# Side-chain edits in a minibinder against dihydrofolate reductase

An arginine on a loop of the target, dihydrofolate reductase from Eubacteriales, stood out at the binding site, where it met a cluster of acidic side chains from a 69-residue helical minibinder. Nearby lay a patch of leucine and phenylalanine, bordered by more basic residues. All structures and effects were computed rather than measured, with each effect drawn from a comparison of modelled interfaces.

Target sequence: MRSDLILIASADKNWAIGNENKLLKRIPEDLKRFSGFTRGNIIVVGRKTLESFKDKKPLPKRINVVMTRNDNYTCDETVIAHDIDELARVLDKYEQEIYVCGGEQIYRQLLPYCNRALITQIDEVFQADAYLPNFDNAPGWSKTYVGEWQESTSGVRFRYVDYSKTGDSSVS

Starting binder sequence: HMSPEEELRRRIRRLERLMEAYFKDPSPENERRVVREVEKVEKALERSDDPELNEKAEEAIDIYYLMFL

Predicted complex (target, then binder):
């Protein structure tokens, strides 16, 4: 398995990431940032996250890798992986950056293979049923960038916070 | 009279304004306005030969797809 996966997510004050397979809040500035990072690269999503995309179709102009245990699942213009071993073989074929985009179970499964986490921190608390671990308290992770608070067009305050695994400052 | 590139540029600006309005007020009418303008941007994109402008159009369309997460 590649060990340079990049976790990308928006999270509220309680590290909540979603409710009923939807984002907690749409932040236009963050959608543009997500688009800029992931276009031309690879996203790894769970089946339910892909089915939350418009018309249940993959996002254009990037490689959409879908993780599902359902052997009968198909989706045009996607790459399907049924477990971590299969995902590893799929990802070894590519040189591009790999962004882990959720949901909660996919984040949990793939976190051991991530070396960065790009978090959009939302200055609110929402009703939620899906969470990330608290990276401020996560052993082996350190904050490497903290952006200034911004007001979104959608009416919430947010900022960008980046985390890296503590061994990433070594040369390799 | 308008070149395909001039039309596409105007459509992108309008789409961006309509998406901003939707983010401020996600009403069904504002959603319909965005959807209709995306269709016009997609049509104008087919006729444009300007790579930089075409990339900007594709970025705007990408934001549209992400709006419904």

That arginine was target Arg39. The binder's third helix supplied most of the interface, placing Glu55, Glu58 and Asp62 against it and Leu66 against the hydrophobic patch. Each candidate was made from the best design so far, called the template.

## Arginine in place of Asp25 and valine in place of Ile63

Together, these edits were predicted to leave binding about the same. Binder position 25, in a loop, had no steady target contact with either charge. On the third helix, valine lay against target Leu31 and Lys32 as isoleucine had, suggesting that the smaller branched side chain sufficed. Neither edit was kept.

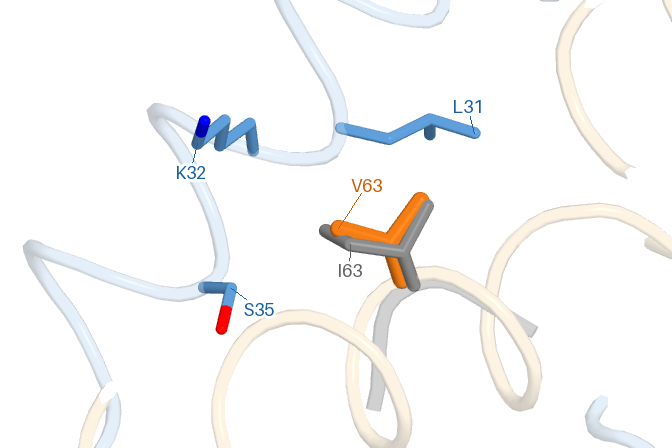
Valine (orange) in place of binder Ile63 (gray), with target Leu31, Lys32 and Ser35 in blue. Each close-up shows one of several predicted models, with close polar atoms joined by dashes; only those that persist from model to model count as bonds in the text.

## Aspartate in place of Glu55

Shortening binder Glu55 to aspartate made little difference to predicted binding. The carboxylate still reached from the third helix to form a salt bridge with target Arg39, so either length appeared adequate. Binder Glu59 also came against target Lys32. The template was unchanged.

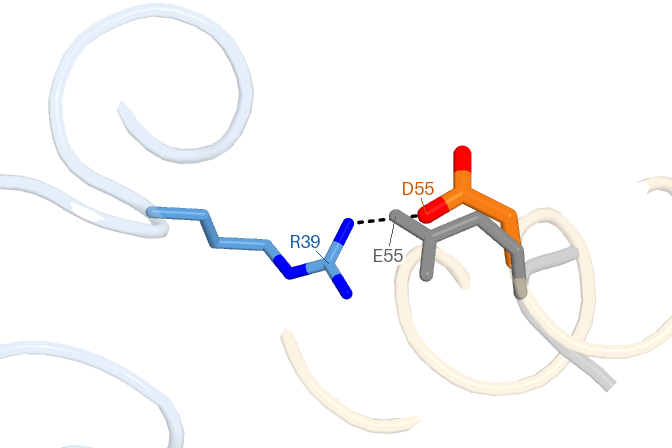
Aspartate in place of binder Glu55, with target Arg39.

## Arginine in place of Lys24

Predicted binding held steady with arginine in place of binder Lys24. Both long, positively charged side chains reached from the first helix to rest on target Thr153, which probably made them interchangeable. Lysine was retained.

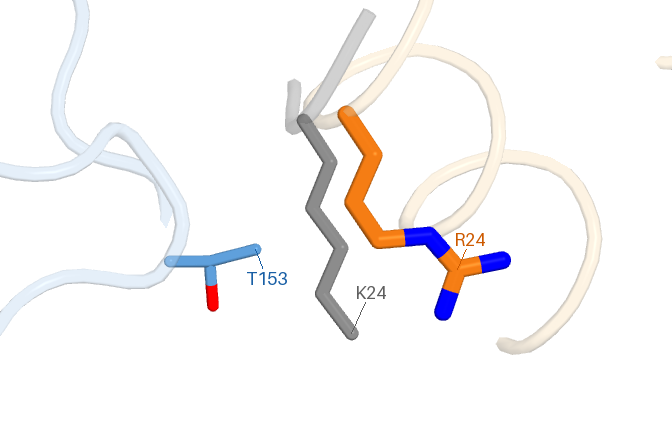
Arginine in place of binder Lys24, with target Thr153.

## Glycine in place of Tyr65 and tryptophan in place of Leu66

This pair of third-helix edits was predicted to weaken binding and was dropped. Binder Tyr65 had lain against target Lys54 and Pro60, and binder Leu66 against target Leu31, Phe34, Ser35 and Leu59. The candidate could not be placed reliably, so its contacts were unknown. Glycine may have loosened the helix, or tryptophan may have crowded the patch.

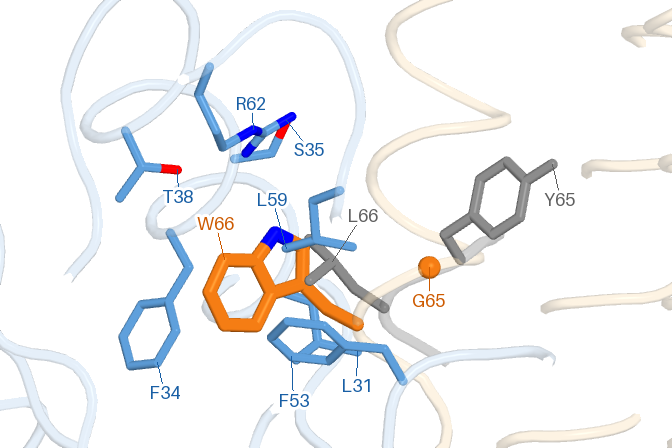
Tryptophan in place of binder Leu66 and glycine in place of Tyr65, with target residues including Leu31, Phe34 and Leu59.

## Tyrosine in place of Glu58

With tyrosine in place of binder Glu58, modelled binding was essentially unchanged. This third-helix position traded a salt bridge with target Arg39 for packing against target Arg39 and Lys61. Binder Asp62 took up a salt bridge with the same arginine, perhaps offsetting the loss. The template stayed as it was.

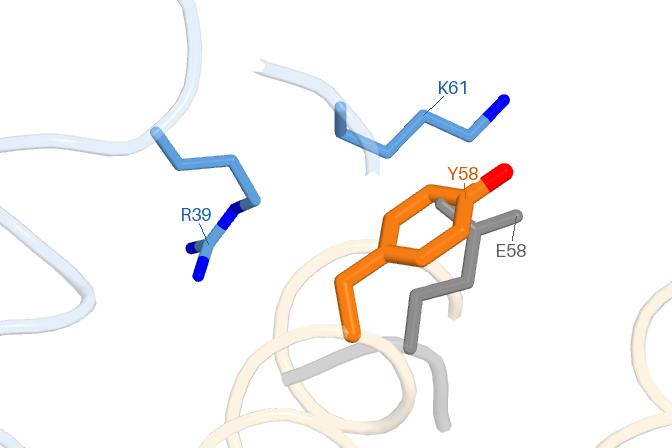
Tyrosine in place of binder Glu58, with target Arg39 and Lys61.

## Threonine in place of Leu69

Threonine at the binder's C-terminus was predicted neither to strengthen nor to weaken binding appreciably. It gave up leucine's contact with target Leu23 for one with target Ser52, while still touching target Phe53. The backbone hydrogen bond to target Arg26 also survived, which may explain why a small polar residue was tolerated. The edit was not adopted.

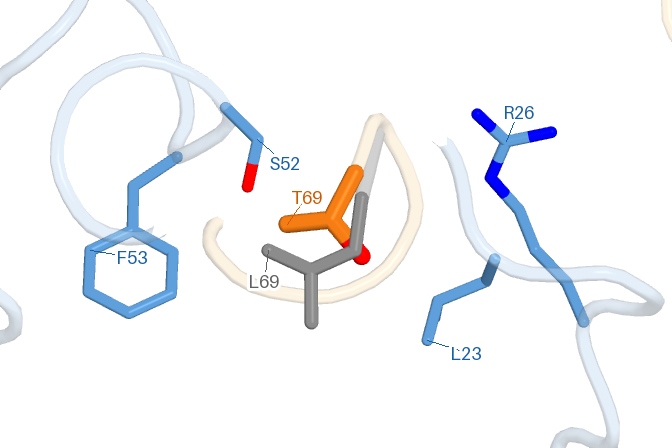
Threonine in place of binder Leu69, with target Leu23, Arg26, Ser52 and Phe53.

## Phenylalanine in place of Leu66

Enlarging binder Leu66 to phenylalanine was predicted to weaken binding. The ring still met target Leu31, Phe34 and Leu59, but not Ser35. Binder Lys24 also left target Thr153, and binder Asp62 no longer leaned on target Arg39, suggesting that the bulkier group seated the binder less well. Leucine stayed.

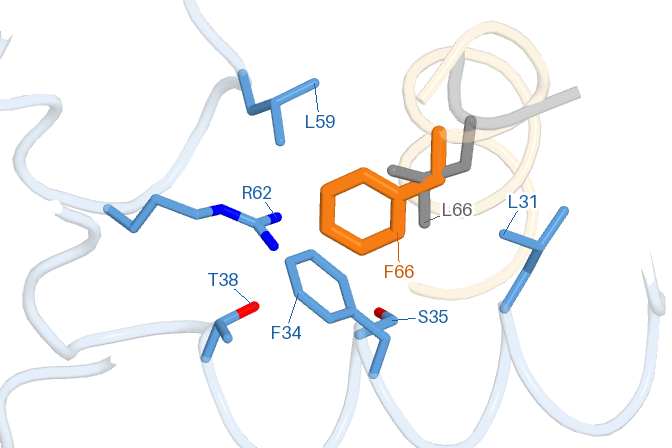
Phenylalanine in place of binder Leu66, with target residues including Leu31, Phe34, Ser35 and Leu59.

## Serine in place of Tyr65 and proline in place of Leu69

These two edits were predicted to strengthen binding greatly, and the candidate became the template. Where binder Tyr65 had rested on target Lys54 and Pro60, serine formed a backbone-to-backbone hydrogen bond with that lysine. The terminal proline only grazed target Arg26, giving up leucine's hydrogen bond there and its contacts with target Leu23 and Phe53.

Elsewhere, binder Glu31 gained a salt bridge with target Lys54, and binder Glu58 and Glu59 met target Lys61 and Lys32, respectively. Losses included the backbone hydrogen bond from binder Met67 to target Arg26. Removing the tyrosine ring may have let the backbones approach, although neither edit was tested alone.

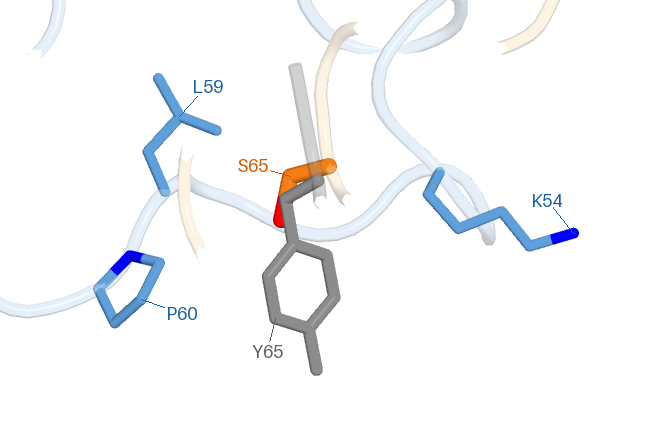
Serine in place of binder Tyr65, with target Lys54, Leu59 and Pro60.

## Aspartate in place of Phe23

Predicted binding weakened sharply with aspartate in place of binder Phe23, on the first helix. Aspartate preserved the contact with target Pro28 and added a hydrogen bond to target Thr153. However, binder Glu31 and Ser65 both lost their links to target Lys54, and binder Glu58 left target Lys61. Exchanging a broad nonpolar ring for a small charge may have shifted the whole binder. The edit was discarded.

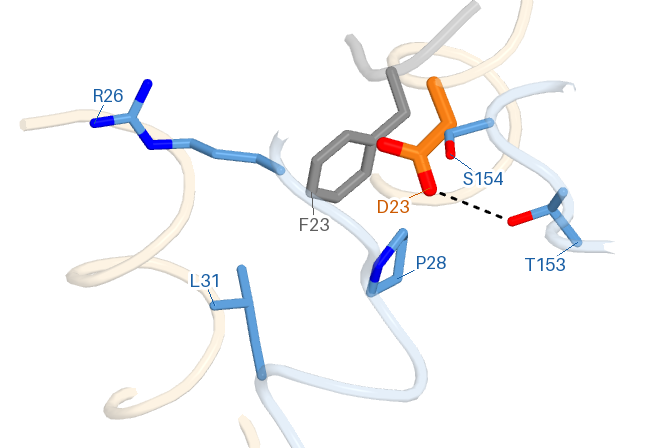
Aspartate in place of binder Phe23, with target residues including Arg26, Pro28 and Thr153.

## Glutamine in place of Asp62

Glutamine at binder position 62 was predicted to weaken binding greatly and was not kept. From the third helix, aspartate had formed a hydrogen bond with target Ser35 and salt bridges with target Arg39 and Arg62. The candidate had no dependable modelled placement. A neutral amide cannot form those salt bridges, which plausibly accounted for the loss.

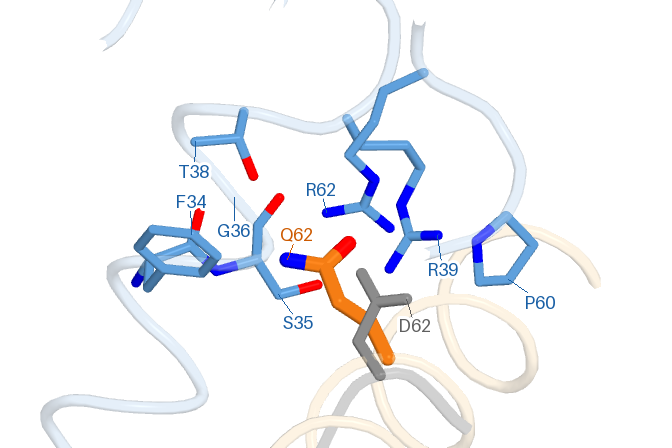
Glutamine in place of binder Asp62, laid onto the template's pose, with target residues including Ser35, Arg39 and Arg62.

## Arginine in place of Asn30

On the binder's second helix, arginine in place of Asn30 was predicted to strengthen binding. Neither residue touched the target steadily, so the contacts did not explain the gain. The edit joined Ser65 and Pro69 in the template.

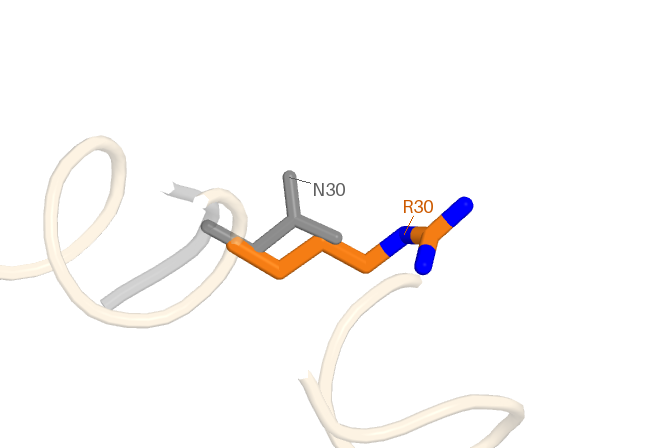
Arginine in place of binder Asn30, with no target residue near enough to be drawn.

## Histidine in place of Lys24 and glutamate in place of Met67

Much weaker binding was predicted for this pair, and the template was retained. Histidine scarcely reached target Thr153, on which lysine had rested. Binder Met67, on the third helix, had only brushed target Arg26 and Leu31, whereas glutamate lay against both and formed a salt bridge with the arginine. Yet binder Leu66 and Phe68 lost their backbone hydrogen bonds to that arginine. The new charge pair may have displaced them, but the two edits' effects could not be separated.

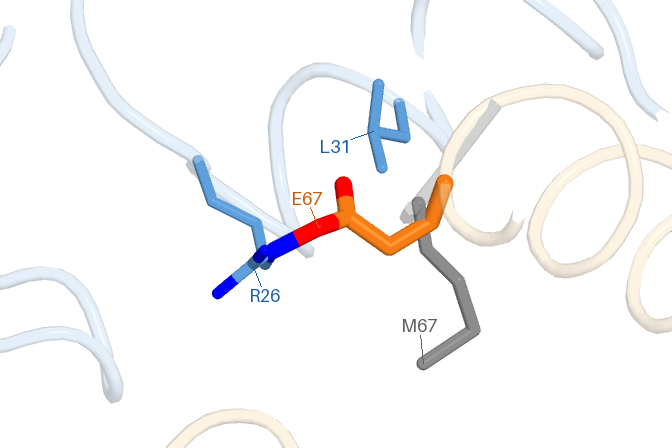
Glutamate in place of binder Met67, with target Arg26 and Leu31.

## Asparagine in place of His1 and tyrosine in place of Glu58

In combination, these edits were predicted to strengthen binding, and both entered the template. Binder position 1 made no lasting target contact before or after. Binder Glu58 had touched only target Lys61, while tyrosine also covered target Arg39, as suits a flat ring beside long basic side chains. Tyrosine alone had made little difference in the starting design, so the gain may have depended on the altered template or on the asparagine.

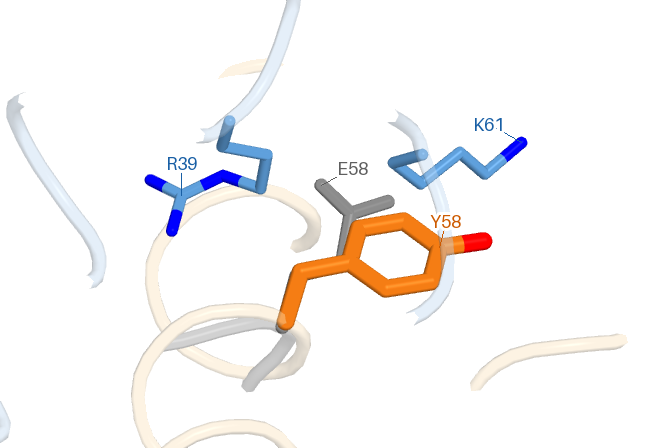
Tyrosine in place of binder Glu58, beside target Arg39 and Lys61.

## Isoleucine in place of Leu66

Exchanging binder Leu66 for its isomer was predicted to weaken binding severely. Isoleucine retained the contacts with target Leu31, Phe34, Phe53 and Leu59 and the backbone hydrogen bond to target Arg26. However, binder Phe68 lost its own bond to that arginine, and binder Lys24 left target Thr153. Branching closer to the backbone may have disturbed the end of the helix. The template kept leucine.

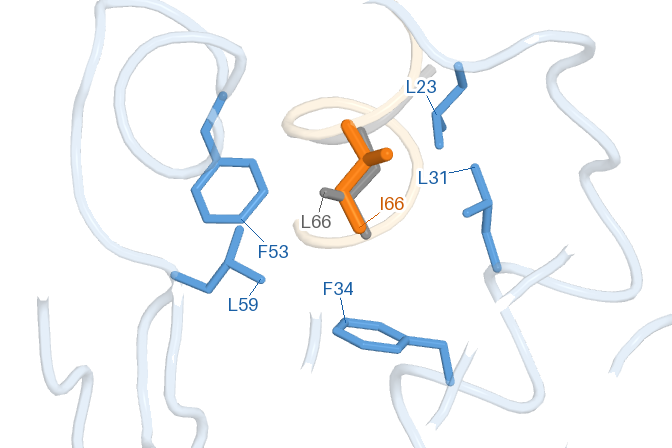
Isoleucine in place of binder Leu66, with target Leu23, Leu31, Phe34, Phe53 and Leu59.

## Leucine in place of Glu31

A large drop in predicted binding followed when leucine took the place of binder Glu31. Glutamate had reached from the second helix to form a salt bridge with target Lys54, whereas leucine found no steady partner. Loss of that charge pair was the likely cause, and glutamate was retained.

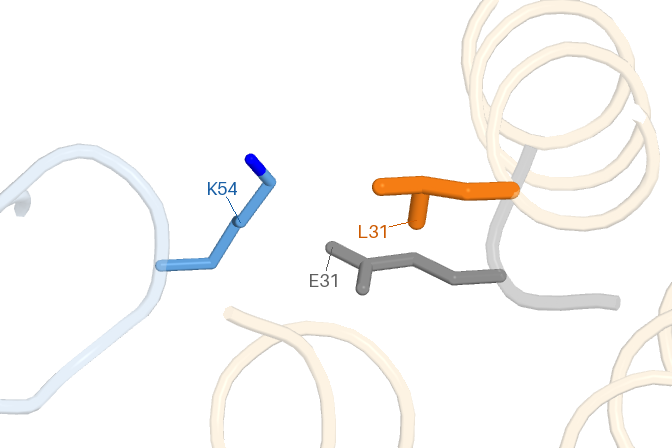
Leucine in place of binder Glu31, with target Lys54.

## Phenylalanine in place of Leu66, on the updated template

Phenylalanine at binder position 66 was again predicted to weaken binding and was set aside. It matched leucine's contacts with target Leu31, Phe34, Phe53 and Leu59 and its backbone bond to target Arg26, while binder Tyr58 additionally met target Pro60. The contacts thus offered no clear explanation, though the rigid ring may have fitted less well.

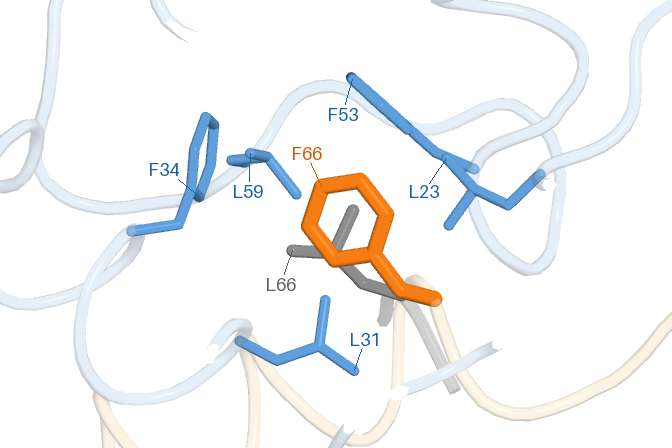
Phenylalanine in place of binder Leu66, with target Leu23, Leu31, Phe34, Phe53 and Leu59.

## Asparagine in place of Phe23 and alanine in place of Tyr64

Removing both rings was predicted to weaken binding greatly. Binder Phe23 had rested on target Pro28 and binder Tyr64 on target Lys54, but their replacements made only glancing contact. The lysine also lost its salt bridge with binder Glu31 and its packing with binder Phe68. Either ring may have helped hold this arrangement, and neither edit was carried forward.

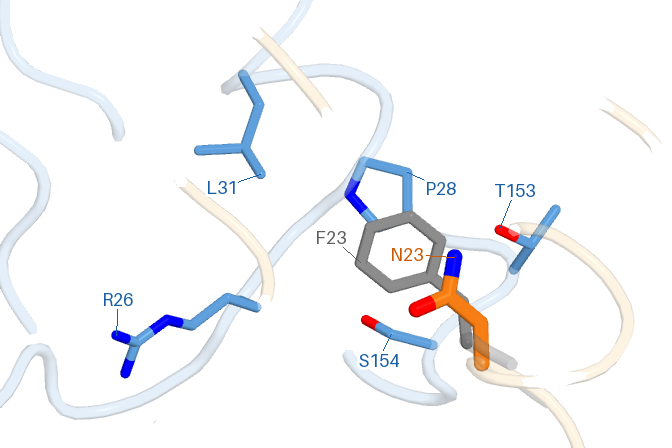
Asparagine in place of binder Phe23, with target residues including Arg26, Pro28 and Leu31.

## Glutamine in place of Glu59 and glutamate in place of Met67

Modelled binding was far weaker with these third-helix edits, and both were dropped. Glutamine touched target Lys32 and Ser35 but lacked glutamate's salt bridge to the lysine. Binder Glu67 again paired with target Arg26, and binder Glu16 and Glu20 gained salt bridges with target Lys32 and Arg26, respectively. Meanwhile, binder Phe23 and Lys24 lost their packing, and binder Asp62 its bridge to target Arg39. The redistributed charges may have drawn the binder into a poorer position.

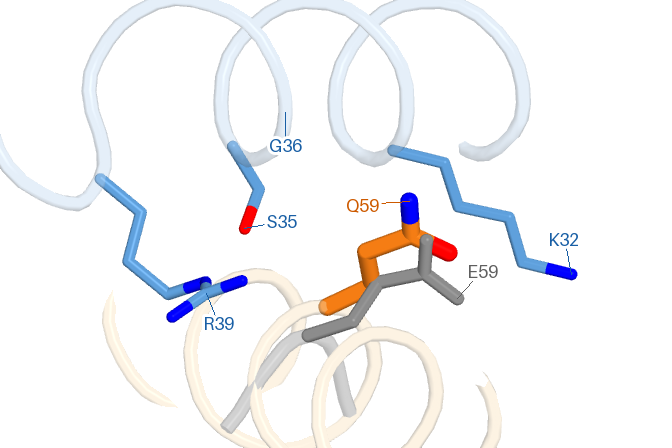
Glutamine in place of binder Glu59, with target Lys32, Ser35, Gly36 and Arg39.

## The final design and the target's preferences

The best design carried asparagine in place of His1, arginine in place of Asn30, tyrosine in place of Glu58, serine in place of Tyr65 and proline in place of Leu69. It was predicted to bind far more strongly than the starting design, and its interface was modelled with confidence.

Final binder sequence: NMSPEEELRRRIRRLERLMEAYFKDPSPERERRVVREVEKVEKALERSDDPELNEKAYEAIDIYSLMFP

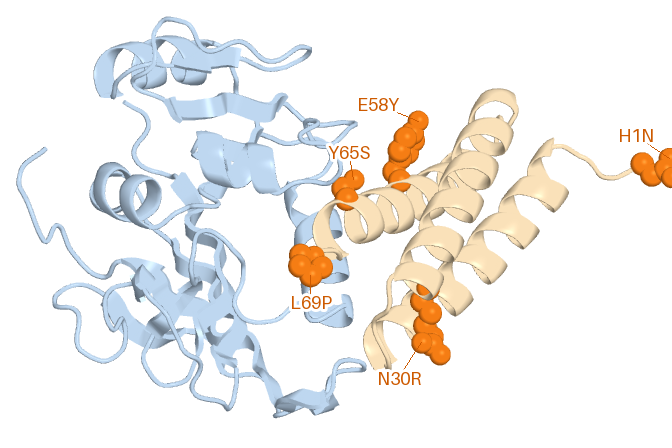
The final complex, with the target in pale blue, the binder in pale orange and side chains that differ from the start as orange spheres.

The predictions favored leucine at binder position 66, set against target Leu31, Phe34, Phe53 and Leu59, with acidic side chains meeting the surrounding positive charges. The clearest cases were binder Asp62, paired with target Arg39 and Arg62, and binder Glu31, paired with target Lys54. Binder Glu55 and Glu59 added further salt bridges. A ring at binder position 23 was preferred against target Pro28, and binder Arg30 helped for no evident structural reason.

Support for a small residue at binder position 65, proline at 69 and tyrosines at 58 and 64 came only from paired edits. The predictions argued against isoleucine or aromatic residues at binder position 66, removing the charge at 31 or 62, and small polar residues at 23. Glutamate at binder position 67, though never tested alone, twice accompanied much weaker predicted binding despite adding a salt bridge.